# Side-chain changes in a nanobody against ribosomal protein uS15

A phenylalanine on a loop stood out among the helices that formed this site on bacterial uS15, a protein of the small ribosomal subunit. Around it, aliphatic side chains mingled with lysines, arginines and glutamates.

Target sequence: MSLTQDQKVEIIKQFGTSEKDTGKSEVQVALYTRRISDLTSHLQEHPKDKHSRRGLLMLVAKRKKILNYLKNVDIERYRKVIGELELRK

Starting nanobody: QVQLQESGGGLVQPGGSLRLSCAASGFTFSKNIMLWVRQAPEKGLEWVSTILWKNSYTYYKDSVKGRFTVSRDNAKNTLYLQMNSLKPEDAAQYYCATTVFDGGWRDQRGQGTQVTVSS

Folding the sequences together gives this model.
């Protein structure tokens, strides 16, 4: 089984088949937010796991890029996803 | 262990309605996106609807917009799909689905519930 999973989310691929699907960015933010939460909890118990820490930093950066995109193109969608996923500014 | 159990399928006439339910366990339901997908005989899996963590962010395939409503009850770990104005092309096995991270993102779906639309 491949462990490189940004490329392996088959349900998400089906969701995003329309280029005008307005929910694609919010789904990606939700998935990154869930994984960030899991890695954060893991690192509290395993603080010297450098692989997981590097992975966490990459996910935070990816989420920030998507959130900045939303903020620039549709501030209402940005505000809603921040509230929905309980993200702080 | 992730478990998803769909129910509420059946036989209806065109224009009829059905409400599907999906009972979920084995993961933090309120912190996972949920989806409905469907498969007709000899066809591939087709996306129907997505809902984020709360009921305020829902998304639909164009052909079902205005007829289907996805919702969730996070206190009961249950996902719903209200299907109104059903058409013959909506006949399919309907699955609730999610994706969880386990060495990578892994799609999870239940065994499905059959929706049949015929006069």
């Amino acid at each position: 089984m491949s462990l490189t999973q940004d490329q392996k989310v088959e349900i998400i691929k089906q969701f995003g088949t329309s280029e005008k699907d307005t929910g694609k960015s919010e789904v990606q933010v939700a998935l990154y937010t869930r994984r960030i939460s899991d890695l954060t909890s893991h690192l509290q118990e395993h603080p010297k796991d450098k692989h997981s820490r590097r992975g966490l930093l990459m996910l935070v950066a990816k989420r920030k890029k998507i959130l900045n995109y939303l903020k620039n193109v549709d501030i209402e969608r940005y505000r809603k996803v921040i509230g929905e996923l309980e993200l702080r500014k | 262990q992730v478990q998803l159990q769909e129910s509420g399928g059946g036989l209806v006439q065109p224009g009829g309605s059905l409400r599907l339910s999906c009972a979920a366990s084995g993961f933090t339901f309120s912190k996972n996106i949920m989806l409905w997908v469907r498969q007709a005989p000899e066809k591939g899996l087709e996306w129907v609807s997505t809902i984020l963590w709360k009921n305020s962010y829902t998304y639909y395939k164009d052909s079902v917009k205005g007829r289907f409503t996805v919702s969730r009850d996070n206190a009961k770990n249950t996902l719903y799909l209200q299907m109104n104005s059903l058409k013959p092309e909506d006949a399919a096995q309907y699955y609730c689905a999610t994706t969880v991270f386990d060495g990578g993102w892994r799609d999870q779906r239940g065994q499905g519930t059959q929706v049949t639309v015929s006069s």

Every effect described here rests on a computer's assessment of a predicted complex, so neither structures nor outcomes were measured.

In the starting complex, that phenylalanine, target Phe15, lay against binder Trp47, Thr50 and Tyr59. The binder's second recognition loop, CDR2, gathered around target Glu84, while CDR3 reached target Leu31, Arg34 and Arg35. Each design was compared with its parent, the best design up to that point.

Design 1. Threonine in place of Lys54 in CDR2, with lysine in place of Arg106 in CDR3, is expected to enhance affinity. Lys54 had rested on target Glu84 and made a backbone hydrogen bond to it, whereas threonine only grazed target Glu84 and Arg88. Position 106 had no lasting contact in either form. The binder shifted, so that its Asn32 hydrogen-bonded to target Arg34 and its Trp53 exchanged target Thr33 for Ala30 and Glu84. The benefit may have come from this reseating, though neither change was tested alone. This design became the parent.

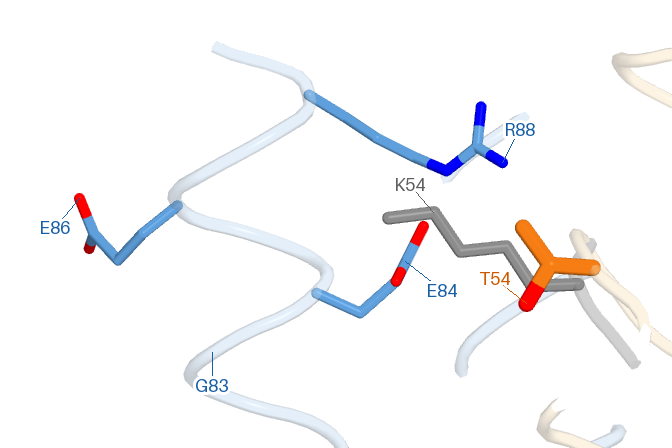
Threonine in place of Lys54 near target Glu84 and Arg88, with the old side chain gray, the new one orange and target residues blue. Throughout, dashed lines are the polar contacts of just the one model drawn; a bond that most other predictions lack is treated as absent in the text.

Design 2. Phenylalanine in place of Tyr57 and arginine in place of Tyr59, both in CDR2, are together expected to hurt badly. Tyr57 had packed against and hydrogen-bonded to target Lys80 and Glu84, and Tyr59 had covered target Thr22 and Gly23. The variant could not be placed reliably on the target, leaving no new contacts to show which change was responsible. The parent was kept.

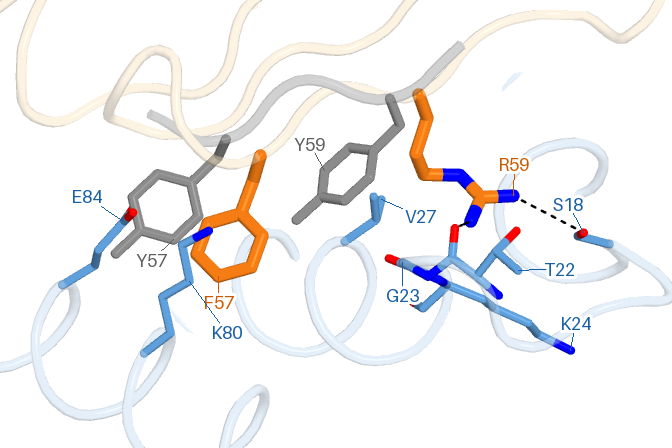
Phenylalanine in place of Tyr57 and arginine in place of Tyr59, with target Thr22, Gly23, Lys80 and Glu84.

Design 3. Serine in place of Thr54, combined with tyrosine in place of Phe101 in CDR3, is expected to help. Serine made no steady contact, and the new ring at 101 leaned on target Arg35 as the old one had. Elsewhere, binder Trp53 reached target Val29, while binder Tyr57 lost its hydrogen bond to target Glu84. These small differences did not clearly explain the gain. Both changes were carried forward.

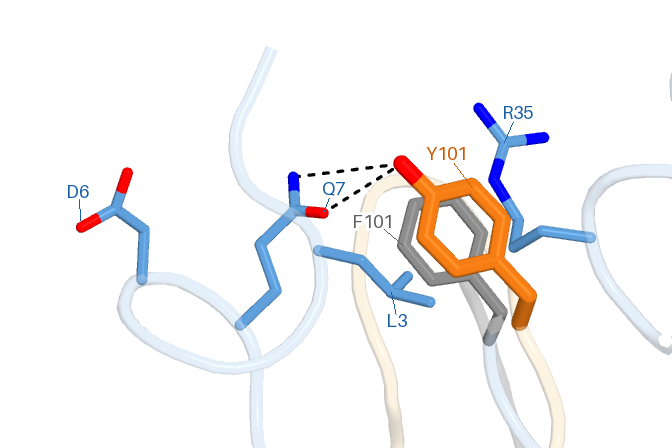
Tyrosine in place of Phe101, with target Leu3, Asp6, Gln7 and Arg35.

Design 4. With arginine in place of Trp53 and aspartate in place of Ser56, both in CDR2, affinity is expected to fall sharply. The tryptophan had lain against target Val29, Ala30, Glu84 and Arg88, and the serine had made a backbone hydrogen bond to target Lys80. No dependable arrangement of the complex emerged. Putting a charge on a partly nonpolar patch may have been costly, as may bringing aspartate near target Glu84. Neither change was retained.

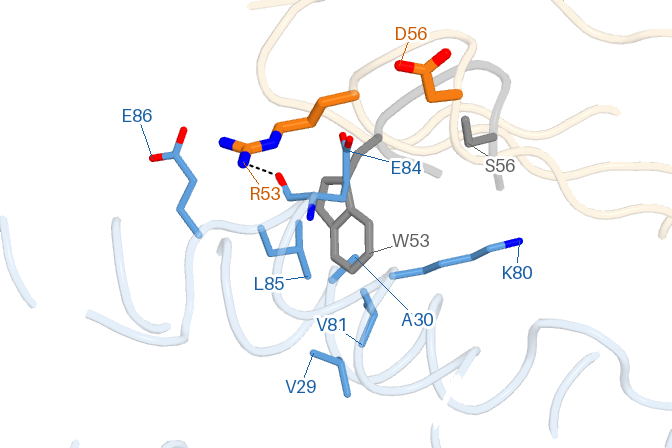
Arginine in place of Trp53 and aspartate in place of Ser56, with target Val29, Ala30, Lys80 and Glu84.

Design 5. Phenylalanine in place of Tyr57, this time alone, is expected to enhance affinity. Removing the hydroxyl gave up a hydrogen bond to the backbone of target Lys80, but the ring stayed against target Lys80 and Glu84 and added Val81. Binder Trp53 also gained target Val81 and Leu85. Closer nonpolar packing apparently outweighed the lost bond, which suggested that Arg59 had been the main liability in design 2. This design became the parent.

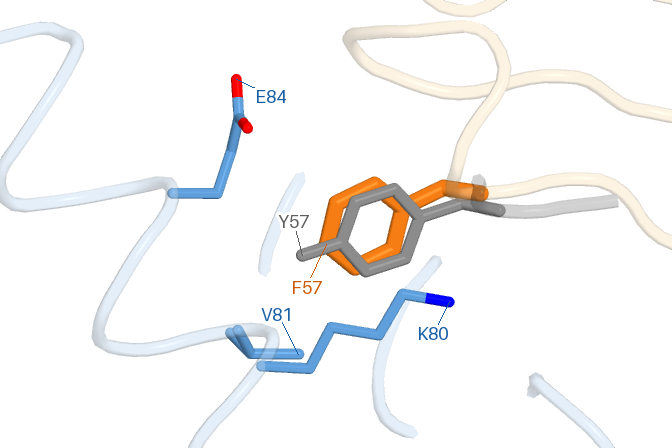
Phenylalanine in place of Tyr57 beside target Lys80, Val81 and Glu84.

Design 6. Arginine in place of Trp53, with tyrosine in place of Phe57, is expected to reduce affinity greatly. The parent's two rings had shared target Val81 and Glu84, but the variant had no reliable placement. Since it differed from design 3 only at position 53, that loss pointed to the arginine, whose flexible, charged side chain probably could not stand in for a broad indole ring. The parent remained.

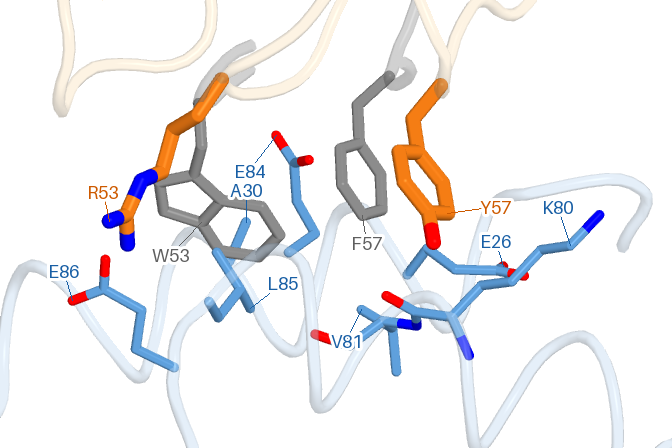
Arginine in place of Trp53 and tyrosine in place of Phe57, with target Ala30, Lys80, Val81, Glu84 and Leu85.

Design 7. Threonine in place of Ser30 in CDR1 and tyrosine in place of Leu52 in CDR2 are expected to hurt severely. Ser30 had formed a backbone hydrogen bond with target Arg88, and Leu52 had nestled against target Glu26, Val27 and Ala30. The new complex was too uncertain to interpret. Crowding by the larger tyrosine seemed a likelier cause than the conservative change to threonine, but the two were not separated, and both were dropped.

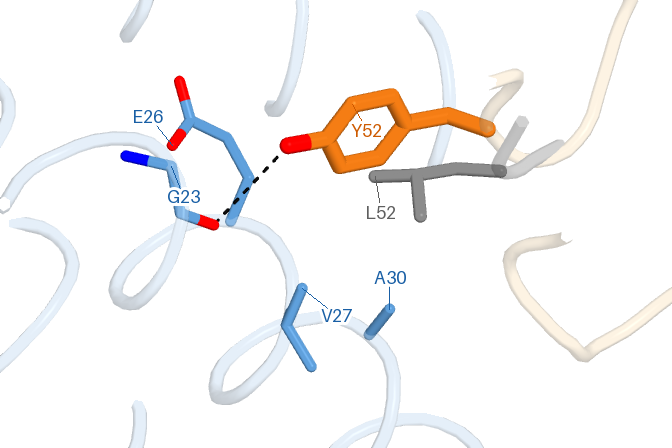
Tyrosine in place of Leu52, with target Gly23, Glu26, Val27 and Ala30.

Design 8. The pairing of leucine in place of Phe57 with methionine in place of Tyr59 is expected to reduce affinity. Leucine kept target Lys80 and Glu84 but lost Val81. Methionine kept target Gly23 and traded Thr22 for Glu26 and Val27. Both positions still touched the target, so flat rings may simply have fitted these surfaces better than aliphatic chains. The parent stood.

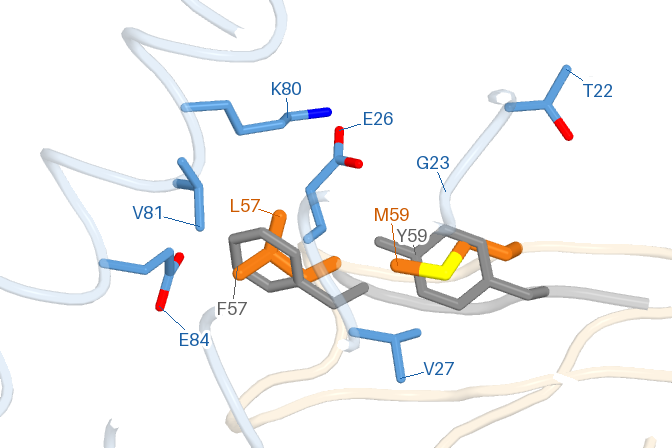
Leucine in place of Phe57 and methionine in place of Tyr59, with target Gly23, Glu26, Val27, Lys80, Val81 and Glu84.

Design 9. Tyrosine in place of Trp53 is expected to hurt greatly. The indole had spanned target Val29, Ala30, Val81, Glu84, Leu85 and Arg88, bridging two helices. Tyrosine retained only target Ala30 and Leu85, and binder Ser30 lost its bond to target Arg88. A new hydrogen bond to the backbone of target Ala30 evidently did not compensate for the smaller ring. Tryptophan stayed.

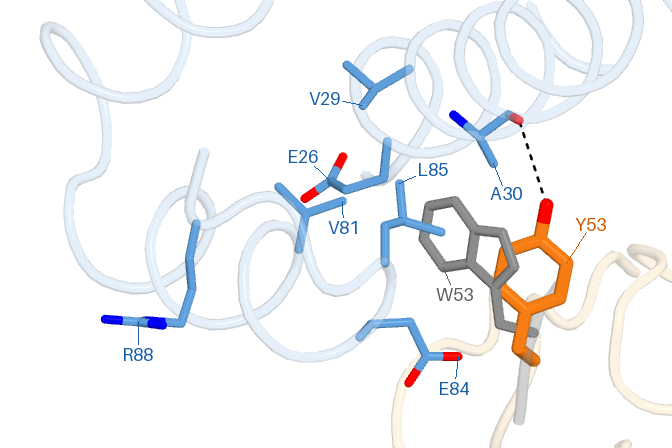
Tyrosine in place of Trp53 among target Val29, Ala30, Val81, Glu84, Leu85 and Arg88.

Design 10. From glutamate in place of Tyr101, a large reduction in affinity is expected. In the parent, tyrosine both lay against target Arg35 and hydrogen-bonded to it. Glutamate might have paired with that arginine, but instead sat beside target Asp38, a like charge. Lost packing and repulsion probably both contributed, and the change was discarded.

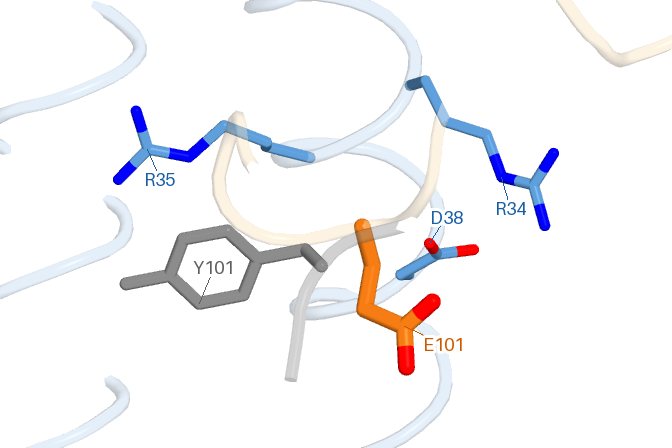
Glutamate in place of Tyr101, with target Arg34, Arg35 and Asp38.

Design 11. Serine in place of Trp105 in CDR3 is expected to hurt. Tryptophan had covered target Leu31 and Arg35, whereas serine found no regular partner. The binder moved, gaining framework contacts with target Ile11 and Gln14 but losing the hydrogen bond between its Tyr101 and target Arg35. Those gains apparently could not replace the large ring, and the parent was kept.

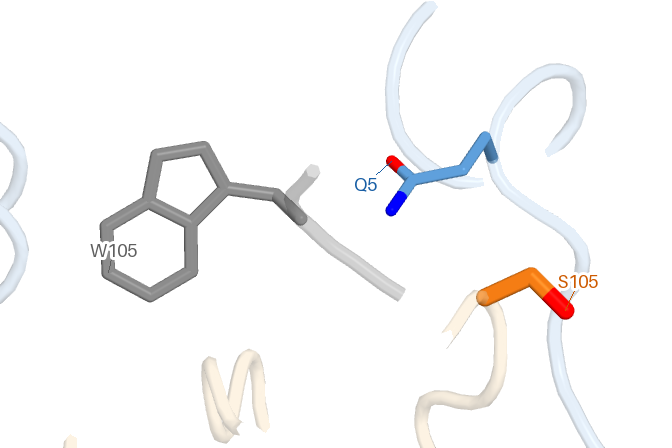
Serine in place of Trp105 near target Gln5, with the old binder superimposed on the new pose.

Design 12. Tryptophan in place of Ser56, together with aspartate in place of Tyr101, is expected to reduce affinity steeply. The new tryptophan touched target Lys80 without the backbone hydrogen bond that serine had made. Aspartate held no steady contact, and as the binder shifted, its Trp105 also left target Arg35. Uncovering that arginine plausibly mattered, in line with design 10, although position 56 may have shared the blame. Neither change was kept.

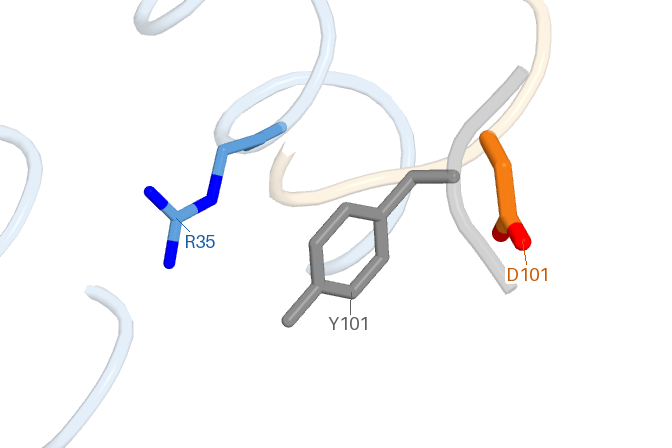
Aspartate in place of Tyr101, with target Arg35.

Design 13. Phenylalanine in place of Trp53 and tyrosine in place of Phe57 are expected to hurt substantially. Phe53 reached target Ala30, Glu84 and Leu85 but not Val29, Val81 or Arg88, and Tyr57 also lost target Val81. In a shifted pose, CDR2 gained hydrogen bonds to target Lys80 and Glu84, while CDR1 lost those to target Arg34 and Arg88. Both changes probably contributed by thinning the nonpolar packing. The parent was unchanged.

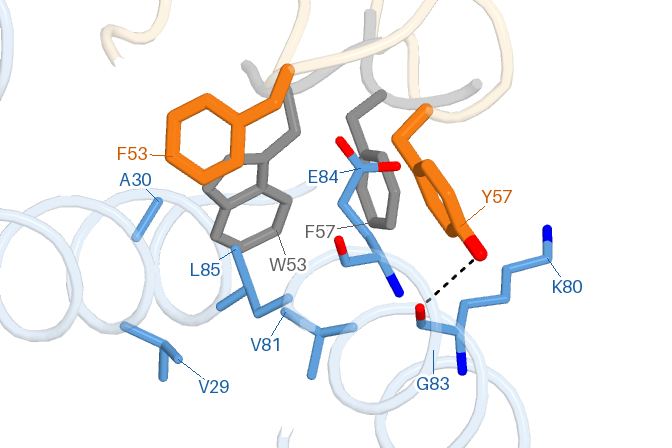
Phenylalanine in place of Trp53 and tyrosine in place of Phe57, with target Val29, Ala30, Lys80, Val81, Glu84 and Leu85.

Design 14. With arginine in place of Phe57 and glutamate in place of Trp105, affinity is expected to be far lower. The old rings had covered separate patches, one around target Val81 and the other around target Leu31. With both replaced by charged groups, no convincing binding position was found. Loss of nonpolar cover was a reasonable explanation, and the pair was set aside.

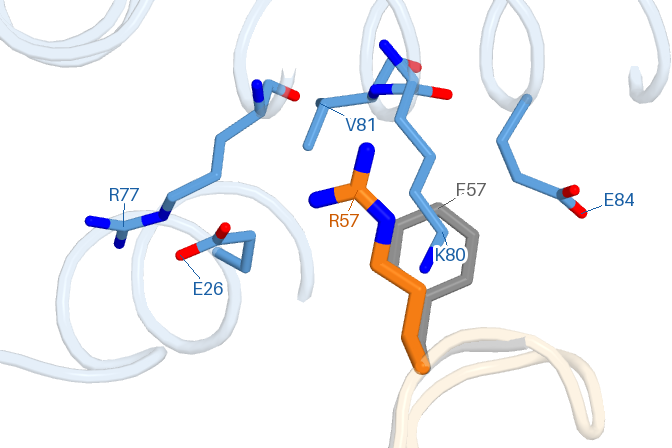
Arginine in place of Phe57 near target Lys80, Val81 and Glu84, with the variant superimposed on the parent's pose.

Design 15. Glycine in place of Trp53 is expected to reduce affinity drastically. Without a side chain, the position lost its hold on both target helices. Binder Ser54 gained a hydrogen bond to target Glu84 and binder Phe57 reached target Glu26, but these seemed poor substitutes for the indole. The change was rejected.

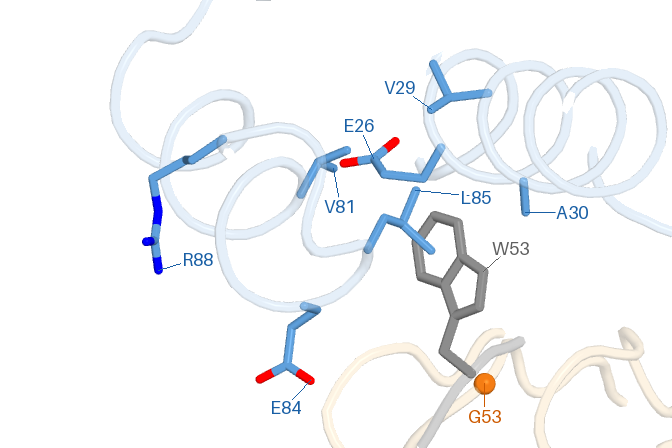
Glycine in place of Trp53, with target Val29, Ala30, Val81, Glu84, Leu85 and Arg88.

Design 16. Glutamate in place of Asn32 in CDR1, with valine in place of Trp53, is expected to hurt heavily. Glutamate turned a hydrogen bond with target Arg34 into a salt bridge, but valine reached only target Glu84, and binder Ser30 and Ser56 lost their backbone hydrogen bonds. Given the other results at position 53, the missing indole probably overwhelmed any benefit from the charge pair. Neither change was adopted.

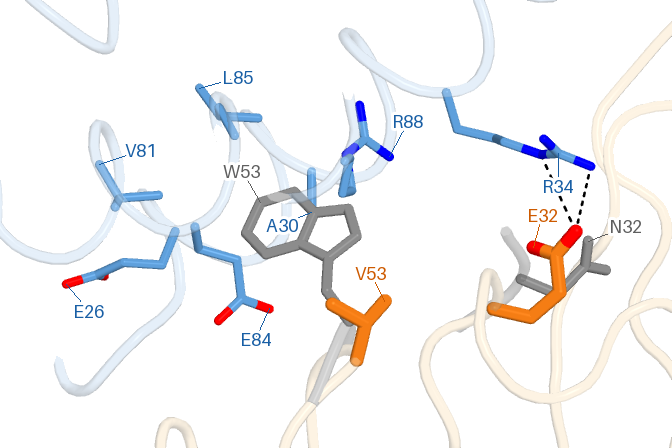
Glutamate in place of Asn32 and valine in place of Trp53, with target Ala30, Arg34, Glu84 and Leu85.

The best overall was design 5, which differed from the start by Ser54, Phe57, Tyr101 and Lys106. It is expected to bind far better than the starting nanobody, although its interface was predicted with only moderate confidence.

Final nanobody: QVQLQESGGGLVQPGGSLRLSCAASGFTFSKNIMLWVRQAPEKGLEWVSTILWSNSFTYYKDSVKGRFTVSRDNAKNTLYLQMNSLKPEDAAQYYCATTVYDGGWKDQRGQGTQVTVSS

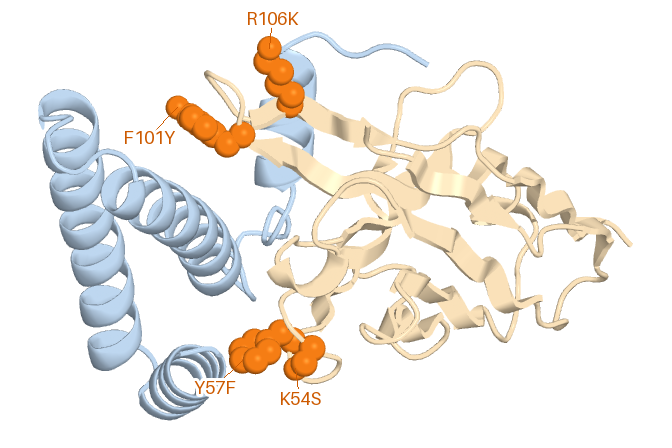
The whole final complex, with the target pale blue, the binder pale orange and side chains that differ from the start as orange spheres.

Against this target, the predictions favored broad aromatic packing. Above all they favored tryptophan at binder position 53, bridging target Val29 and Ala30 on one helix and Val81 and Leu85 on another, with phenylalanine beside it at 57. In CDR3 they favored Tyr101 and Trp105 over target Arg35 and Leu31. Leu52, Tyr59 and a small residue at 54 were also preferred, though only on the evidence of paired changes. Binder Trp47 and Thr50 on target Phe15, never varied, and the CDR1 hydrogen bonds to target Arg34 and Arg88 flanked this core. The predictions disfavored shrinking the rings, exchanging their packing for hydrogen bonds, or replacing them with charged side chains, even where the target offered an opposite charge nearby.